# Side-chain replacements in a minibinder against a DUF6429 domain-containing protein

Target, a DUF6429 domain-containing protein: MEKEDLKEEIKELTLMLLYLTSWKENEFGIQYLRSWKGYGFGILNELTEEDLIPGSHRSKSVMIADEGIKNARESLKQYDMTEQ

Starting minibinder: SKFDKVNDKSPELVASVLKILKVVIKILKIVAKFASKRIRRLVRRLLKKVDKAQKKLKNYKKYTNDELGETMEDFQDILDELGQIVDAAFAELN

Co-folded model of the target and the binder:
């Protein structure tokens, strides 16, 4: 097992966790998903750099972008996990 | 509410998060097979954190929304720490 395969798997798990623990917010009729941002900056920074979880470094939460939601759902199917 | 998703008490959601933790354990076992004693100590320490997190999640109905929110942050910290352990273990090979 190569390092990069394990690192990619950890990123996928992190995005799935963010998605599964997300909540809906509504601003001016626009609905989007947010999730709590933990203290782990390495993996979260990588996801932010890929534009999957945009947000301020100072915020305690991140938004999950549409591509992030798509990727999380694909990963949940890959791992045979439910969203509900 | 910002904290309600985990507290929706969906057994299927809890099962999915518990499966994530099982994958974390799988990765830690892979690393432990080739890691030094120093890295294996880090692996053991993280496995104890994972065990605590699994037990807390299995009993999610006993906890408030705020306590479950803190637990979700702990899960994210576990995943980041796992990434750091992977990085360190492979750095020692090279």
């Amino acid at each position: 097992m190569e390092k990069e395969d394990l690192k990619e798997e950890i990123k996928e798990l992190t995005l799935m966790l963010l998605y599964l623990t997300s909540w809906k917010e509504n601003e001016f009729g626009i609905q989007y998903l947010r999730s709590w941002k933990g203290y782990g900056f390495g993996i979260l920074n990588e996801l932010t750099e890929e534009d999957l979880i945009p947000g301020s470094h100072r915020s305690k939460s991140v938004m999950i972008a549409d591509e992030g939601i798509k990727n999380a759902r694909e990963s949940l199917k890959q791992y045979d996990m439910t969203e509900q | 509410s910002k904290f309600d998703k985990v507290n929706d008490k969906s057994p299927e959601l809890v099962a999915s998060v518990l499966k994530i933790l099982k994958v974390v354990i799988k990765i830690l076992k892979i690393v432990a097979k080739f890691a030094s004693k120093r890295i294996r100590r880090l692996v053991r320490r993280l496995l104890k954190k994972v065990d605590k997190a699994q037990k807390k999640l299995k009993n999610y109905k006993k906890y408030t929304n705020d306590e479950l929110g803190e637990t979700m942050e702990d899960f994210q910290d576990i995943l980041d720490e796992l990434g750091q352990i992977v990085d360190a273990a492979f750095a020692e090979l090279n």

All structures and binding effects described here were predicted computationally, not measured.

## 1. Ile20His, Asp77Ile

Binder Ile20 lay against target Leu13, Met16, Leu17 and Met81, while binder Asp77 hydrogen-bonded to the target's Tyr39 backbone. With Ile20His and Asp77Ile, predicted affinity decreased sharply. The binder docked differently, with the histidine against target Leu17, Leu20 and Thr21 and the isoleucine lacking a steady partner. Polarity in a greasy patch and the lost hydrogen bond could each have contributed.

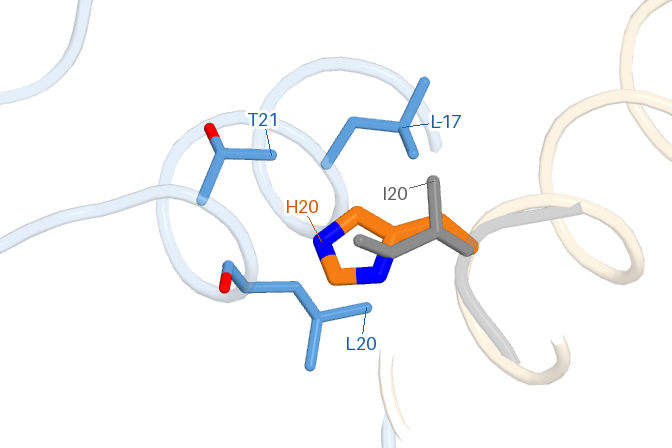
Ile20His with target Leu17, Leu20 and Thr21 (old side chain gray, new orange, target residues blue). The close-ups each come from a single predicted structure, whose polar contacts are dashed; the text counts only contacts that most of the models share.

## 2. Ser16Leu, Ile27Ala

Ser16Leu removed a hydrogen bond to the target's Thr82 backbone, and Ile27Ala shortened a side chain resting on target Leu6 and Glu9. A large decrease in predicted affinity followed. The binder shifted, its new leucine meeting target Leu20 and its alanine only grazing the surface. Helix 1 had probably lost useful anchors.

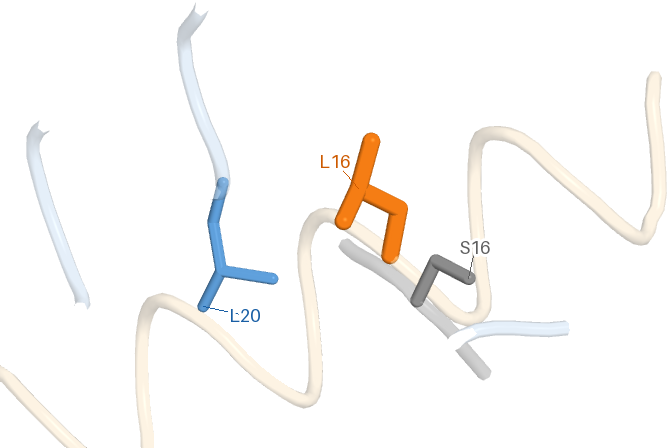
Ser16Leu beside target Leu20.

## 3. Ser1Thr, Lys5Arg, Glu12Gln, Met72Phe

Ser1Thr altered a residue without steady contacts, while Lys5Arg, Glu12Gln and Met72Phe replaced neighbors of target Ser22, Thr82 and Thr21, respectively. Predicted affinity hardly moved. The arginine reached target Trp36 and the phenylalanine kept the Thr21 contact, suggesting that these positions tolerated broadly similar side chains.

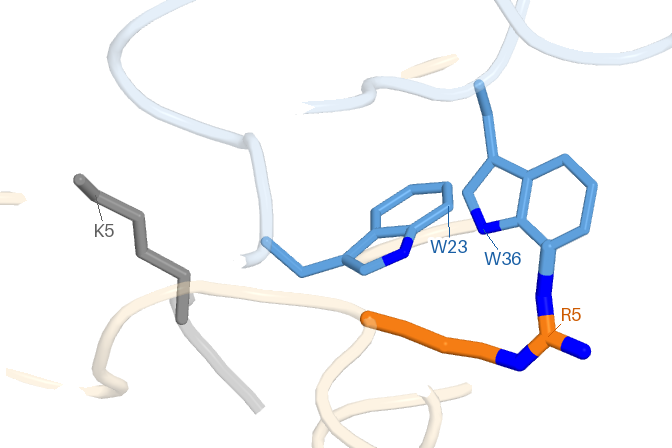
Lys5Arg with target Trp23 and Trp36.

## 4. Lys5Ile, Ile20Phe, Val23Leu, Asp77Val

Ile20Phe and Val23Leu enlarged two residues touching target Leu13; Lys5Ile and Asp77Val removed charges beside target Ser22 and Tyr39. Predicted affinity decreased. In an altered binding mode, both enlarged residues met target Leu17, and the other two lost steady contact. Extra bulk may have displaced helix 1, although valine also could not supply the aspartate's hydrogen bond.

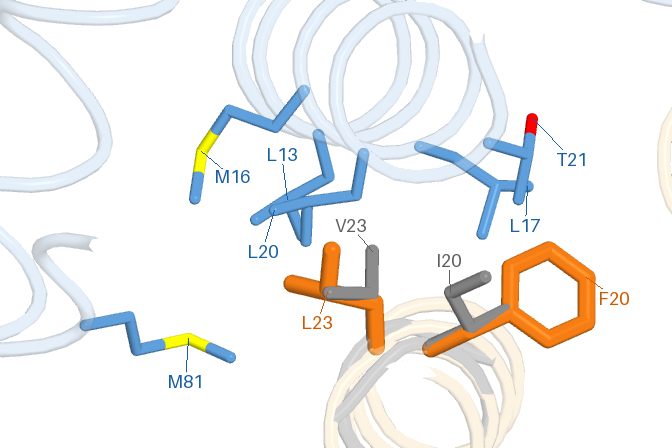
Val23Leu and Ile20Phe with target Leu13, Met16, Leu17, Leu20, Thr21 and Met81.

## 5. Phe3Val, Val23Ala, Asp80Asn, Leu82Lys

This mutant combined Phe3Val beside target Trp36, Val23Ala beside target Glu9, Leu13 and Tyr79, Asp80Asn at the target's Ile43 backbone, and Leu82Lys against target Ile10. Predicted affinity decreased steeply. No reliable docking geometry emerged, so contacts could not explain the loss, though reduced hydrophobic packing was plausible.

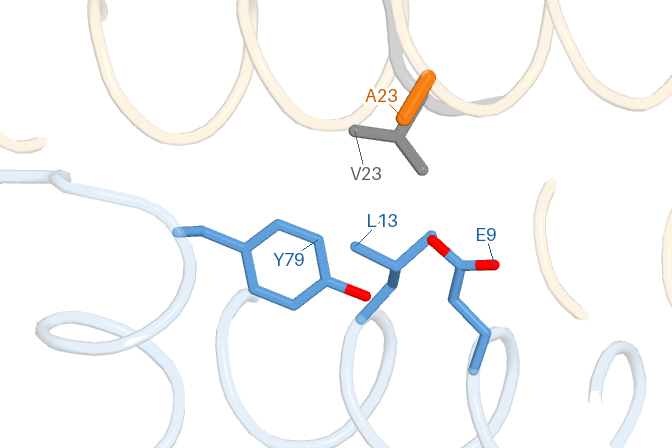
Val23Ala overlaid on the earlier complex, with target Glu9, Leu13 and Tyr79.

## 6. Gly83Trp, Phe90Glu

Binder Gly83 scarcely reached the target, whereas binder Phe90 covered target Glu2, Lys3 and Leu6. Gly83Trp with Phe90Glu left predicted affinity about level. The indole spread across target Lys7, Ile10, Lys11, Ile43 and Glu46, and the glutamate paired with Lys7. These gains may have offset losing the phenyl ring and binder Asp87's salt bridge to target Lys3.

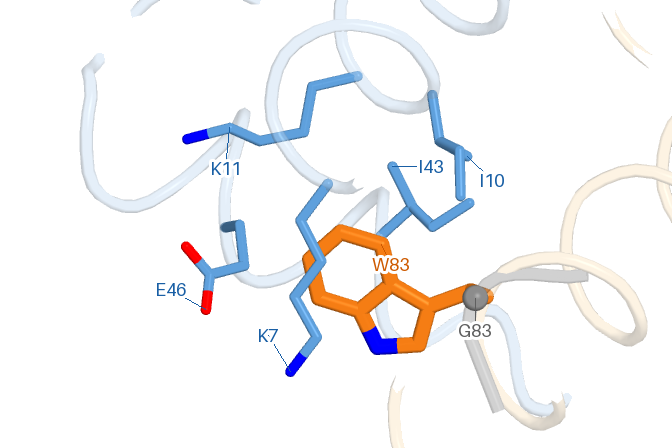
Gly83Trp among target Lys7, Ile10, Lys11, Ile43 and Glu46.

## 7. Ser16Asn, Gln76Lys

In the starting design, still the incumbent, Ser16 bonded to the target backbone at Thr82, and Gln76 did so at Trp36 and Gly38. Ser16Asn and Gln76Lys increased predicted affinity, and both were carried forward. The asparagine kept the Thr82 bond while adding packing against target Leu20 and Met81. The lysine bonded to the target's Lys37 backbone and lay along Gly38 and Tyr39. Longer polar side chains probably fitted better, but neither was tested alone.

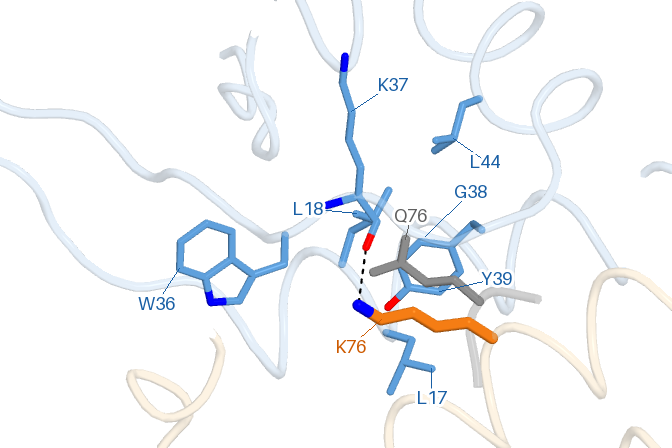
Gln76Lys with target Leu17, Leu18, Trp36, Lys37, Gly38 and Tyr39.

## 8. Asp8Tyr, Phe75Val

Asp8Tyr replaced a loop residue with no steady partner, and Phe75Val a ring that only brushed target Leu17. Predicted affinity stayed near the incumbent's, and neither replacement was kept here. The tyrosine met target Thr21 and the valine settled on Leu17, but binder Lys76 lost its bond to target Lys37, perhaps cancelling the benefit.

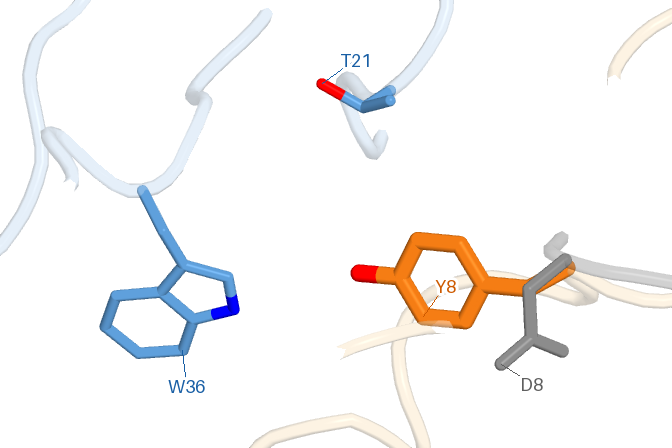
Asp8Tyr with target Thr21 and Trp36.

## 9. Ile20Phe, Val23Tyr, Leu79Ser, Asp87Gln

Ile20Phe, Val23Tyr and Leu79Ser changed three residues surrounding target Leu13, while Asp87Gln removed salt bridges to target Lys3 and Lys7. The decrease in predicted affinity was large. The binder reoriented, taking the phenylalanine to target Thr21 and Tyr39 and the tyrosine to target Met16 and Leu20. The reshaped hydrophobic face probably no longer matched its original site.

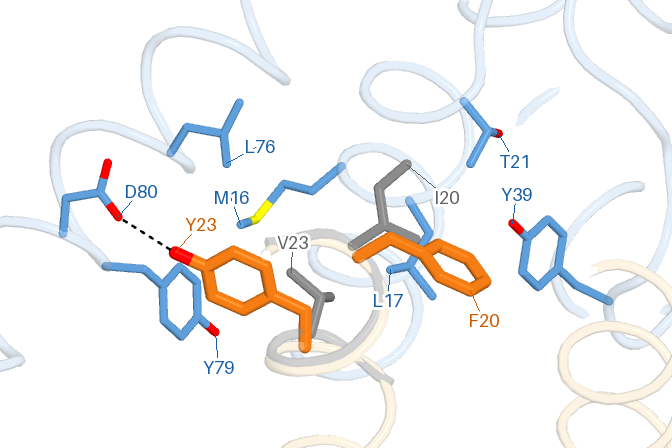
Val23Tyr and Ile20Phe with target Met16, Leu17, Thr21, Tyr39, Leu76, Tyr79 and Asp80.

## 10. Tyr60Trp, Lys76Ala

Tyr60Trp lay outside the interface, while Lys76Ala truncated the side chain running along target Lys37, Gly38 and Tyr39. Predicted affinity decreased markedly. The alanine touched target Phe41, and the tryptophan found no steady partner. Losing the lysine's reach and hydrogen bond seemed the likelier cause, though an indirect effect of the tryptophan remained possible.

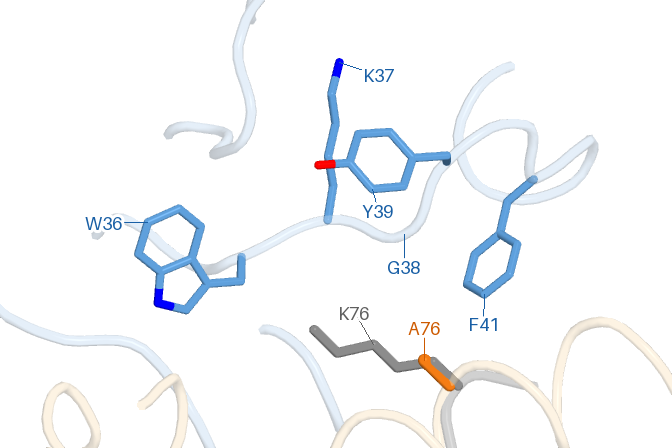
Lys76Ala with target Trp36, Lys37, Gly38, Tyr39 and Phe41.

## 11. Asn16Lys, Val23Pro, Ile30Lys, Lys76Ala

Lys76Ala, beside target Lys37, recurred with Asn16Lys, Val23Pro and Ile30Lys, which replaced partners of target Thr82, Leu13 and Met1, respectively. This mutant's predicted affinity decreased greatly. Binder Lys16 kept its packing without the hydrogen bond, and binder Lys30 disengaged. Proline may also have distorted helix 1, which lost polar contacts to target Glu9 and Asp80.

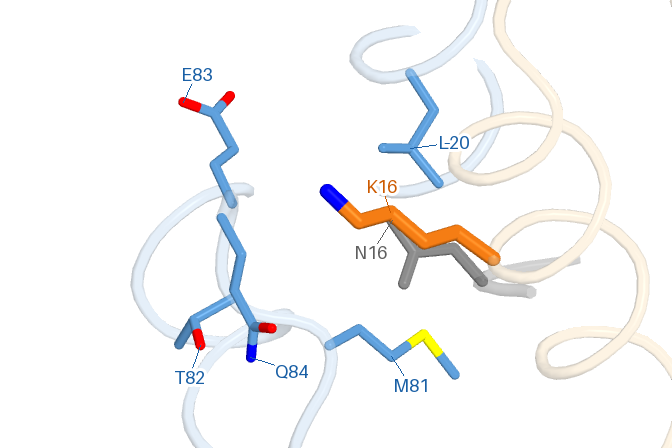
Asn16Lys with target Leu20 and Met81 through Gln84.

## 12. Ile27Val, Asp87Ala

Ile27Val trimmed a contact with target Leu6 and Glu9, and Asp87Ala deleted the carboxylate bridging target Lys3 and Lys7. Together they decreased predicted affinity. The binder sat differently, its valine on target Leu13 and its alanine near target Tyr39 and Gly40. One or both original residues probably helped hold the helices in register.

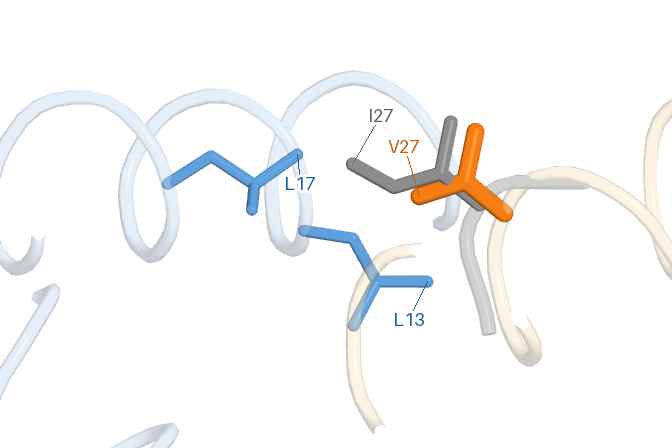
Ile27Val with target Leu13 and Leu17.

## 13. Asp8Tyr, Glu12Thr, Glu73Leu, Phe75Val

Asp8Tyr and Phe75Val returned alongside Glu12Thr, next to target Gln84, and Glu73Leu, at a position without steady contacts. Predicted affinity increased, making this mutant the incumbent. The tyrosine and valine again met target Thr21 and Leu17, the threonine stayed on Gln84, and the leucine reached target Trp36. Since the first pair had been neutral in mutant 8, the gain apparently required Glu12Thr, Glu73Leu or both. Leucine covering the indole offered one plausible explanation.

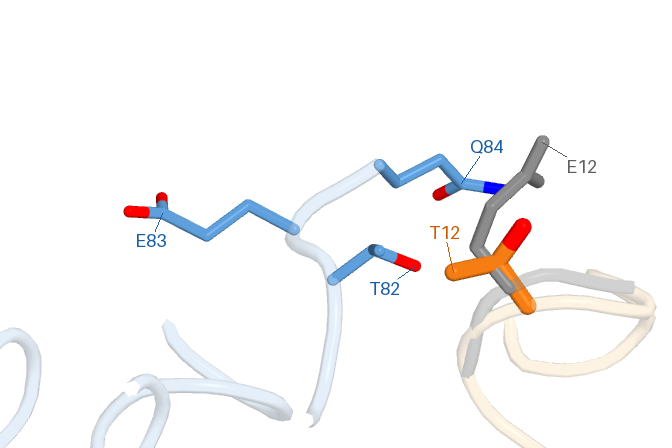
Glu12Thr with target Thr82, Glu83 and Gln84.

## 14. Lys2Leu, Leu79Arg

Binder Lys2 engaged target Trp36, and binder Leu79 nestled against target Leu13, Thr14 and Leu17. Lys2Leu with Leu79Arg brought a decrease in predicted affinity. In the rearranged complex, the new leucine had no steady contact and the arginine hydrogen-bonded to target Tyr39. Its charge was probably ill suited to the original, largely nonpolar site.

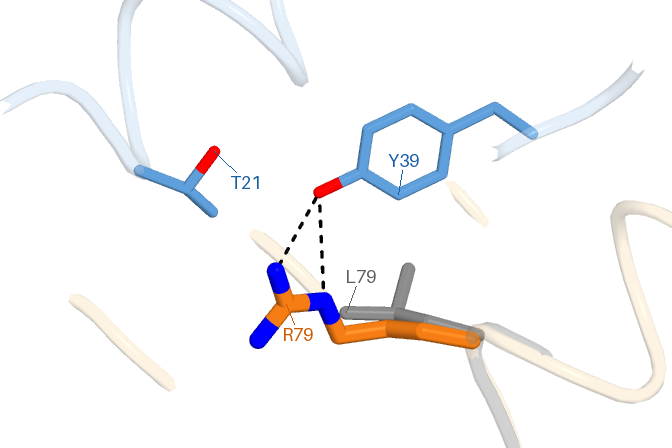
Leu79Arg with target Thr21 and Tyr39.

## 15. Phe3Tyr, Leu79Phe

Phe3Tyr modified a ring skimming target Trp36, while Leu79Phe enlarged the residue on target Leu13, Thr14 and Leu17. Predicted affinity was essentially unchanged, and the incumbent stayed. The tyrosine made no lasting contact, but the phenylalanine still met target Leu13 and Leu17, suggesting room for a larger hydrophobic residue.

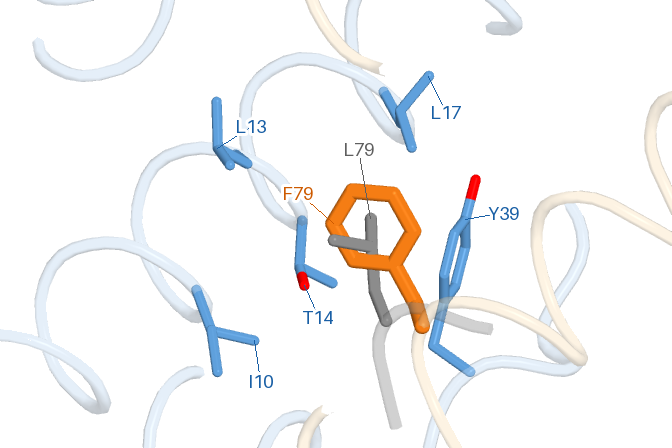
Leu79Phe with target Ile10, Leu13, Thr14, Leu17 and Tyr39.

## 16. Ser10Asn, Val23Ala, Asp77Lys, Asp80Thr

Asp77Lys and Asp80Thr replaced carboxylates bonded to the target backbone at Tyr39, Gly40, Gly42 and Ile43. Ser10Asn altered a partner of target Gln84, and Val23Ala one of target Glu9, Leu13 and Tyr79. Predicted affinity decreased. The lysine and threonine stayed against the target without those bonds, the asparagine barely reached Gln84, and the alanine retained only target Leu13. Lost hydrogen bonds and thinner packing could both have mattered.

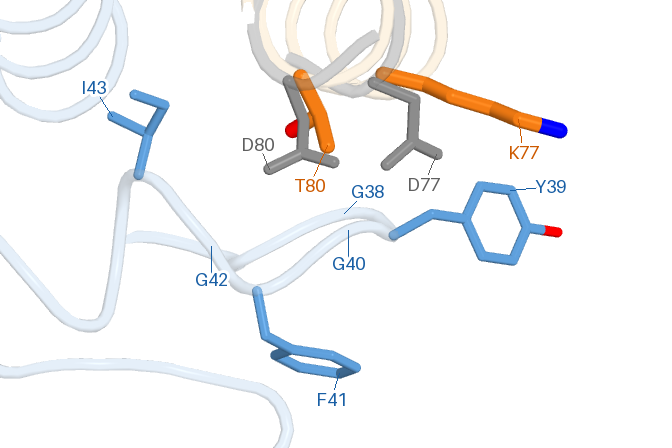
Asp80Thr and Asp77Lys along target Gly38 through Ile43.

## 17. Thr12Ser, Asn16Leu, Lys19Arg, Asp87Asn

Thr12Ser, Asn16Leu and Lys19Arg changed residues holding the target's tail at Gln84, Thr82 and Asp80, while Asp87Asn neutralized the partner of target Lys3 and Lys7. Predicted affinity decreased sharply. The binder relocated, with the new asparagine bonding to the target backbone at Gly40 and Gly42. Losing both the salt bridges and the hydrogen bonds to the tail probably undermined the original arrangement.

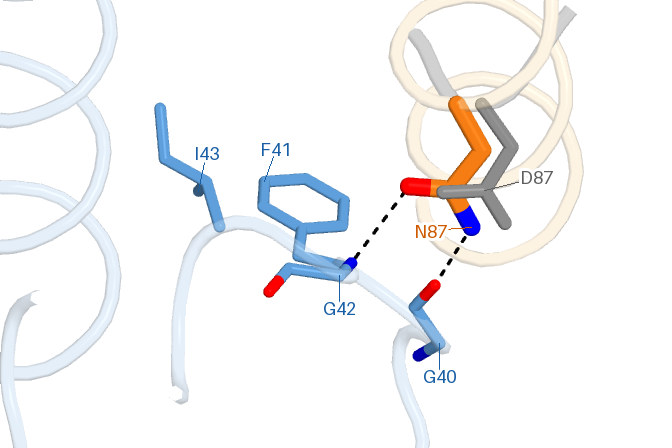
Asp87Asn with target Gly40, Phe41, Gly42 and Ile43.

## What the predictions favored

Mutant 13 was the best design, with predicted affinity far above the start. It carried Asp8Tyr, Glu12Thr, Ser16Asn, Glu73Leu, Phe75Val and Gln76Lys.

Final sequence: SKFDKVNYKSPTLVANVLKILKVVIKILKIVAKFASKRIRRLVRRLLKKVDKAQKKLKNYKKYTNDELGETMLDVKDILDELGQIVDAAFAELN

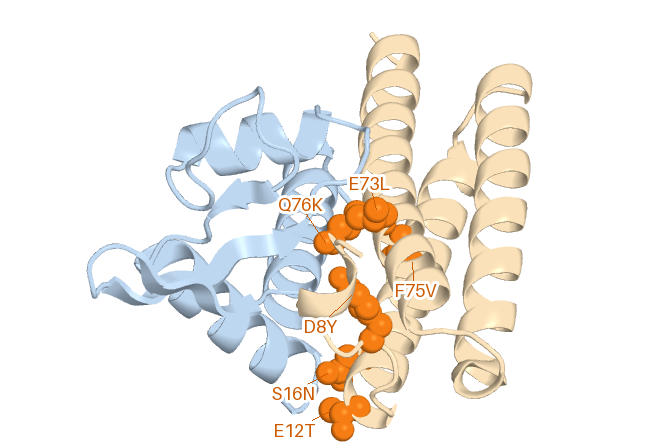
The final complex, with the target pale blue, the binder pale orange and replaced side chains as orange spheres.

Because replacements always came in groups, individual preferences remained inferences. The predictions favored a hydrophobic center of binder Ile20, Val23 and Leu79 over target Leu13 and Leu17, extended by binder Ile27. Position 79 tolerated phenylalanine, whereas every mutant altering 20, 23 or 27 lost predicted affinity.

Around that center, they favored polar side chains able to reach the target backbone: binder Asn16 and Lys19 along the tail, and binder Lys76, Asp77 and Asp80 along target Trp36 through Ile43. An acid at binder position 87 complemented target Lys3 and Lys7, and leucine at 73 may have helped by covering target Trp36. The predictions argued against polar or charged residues in the center, extra bulk at 20 and 23, truncating Lys76, and removing the binder's carboxylates at 77, 80 and 87.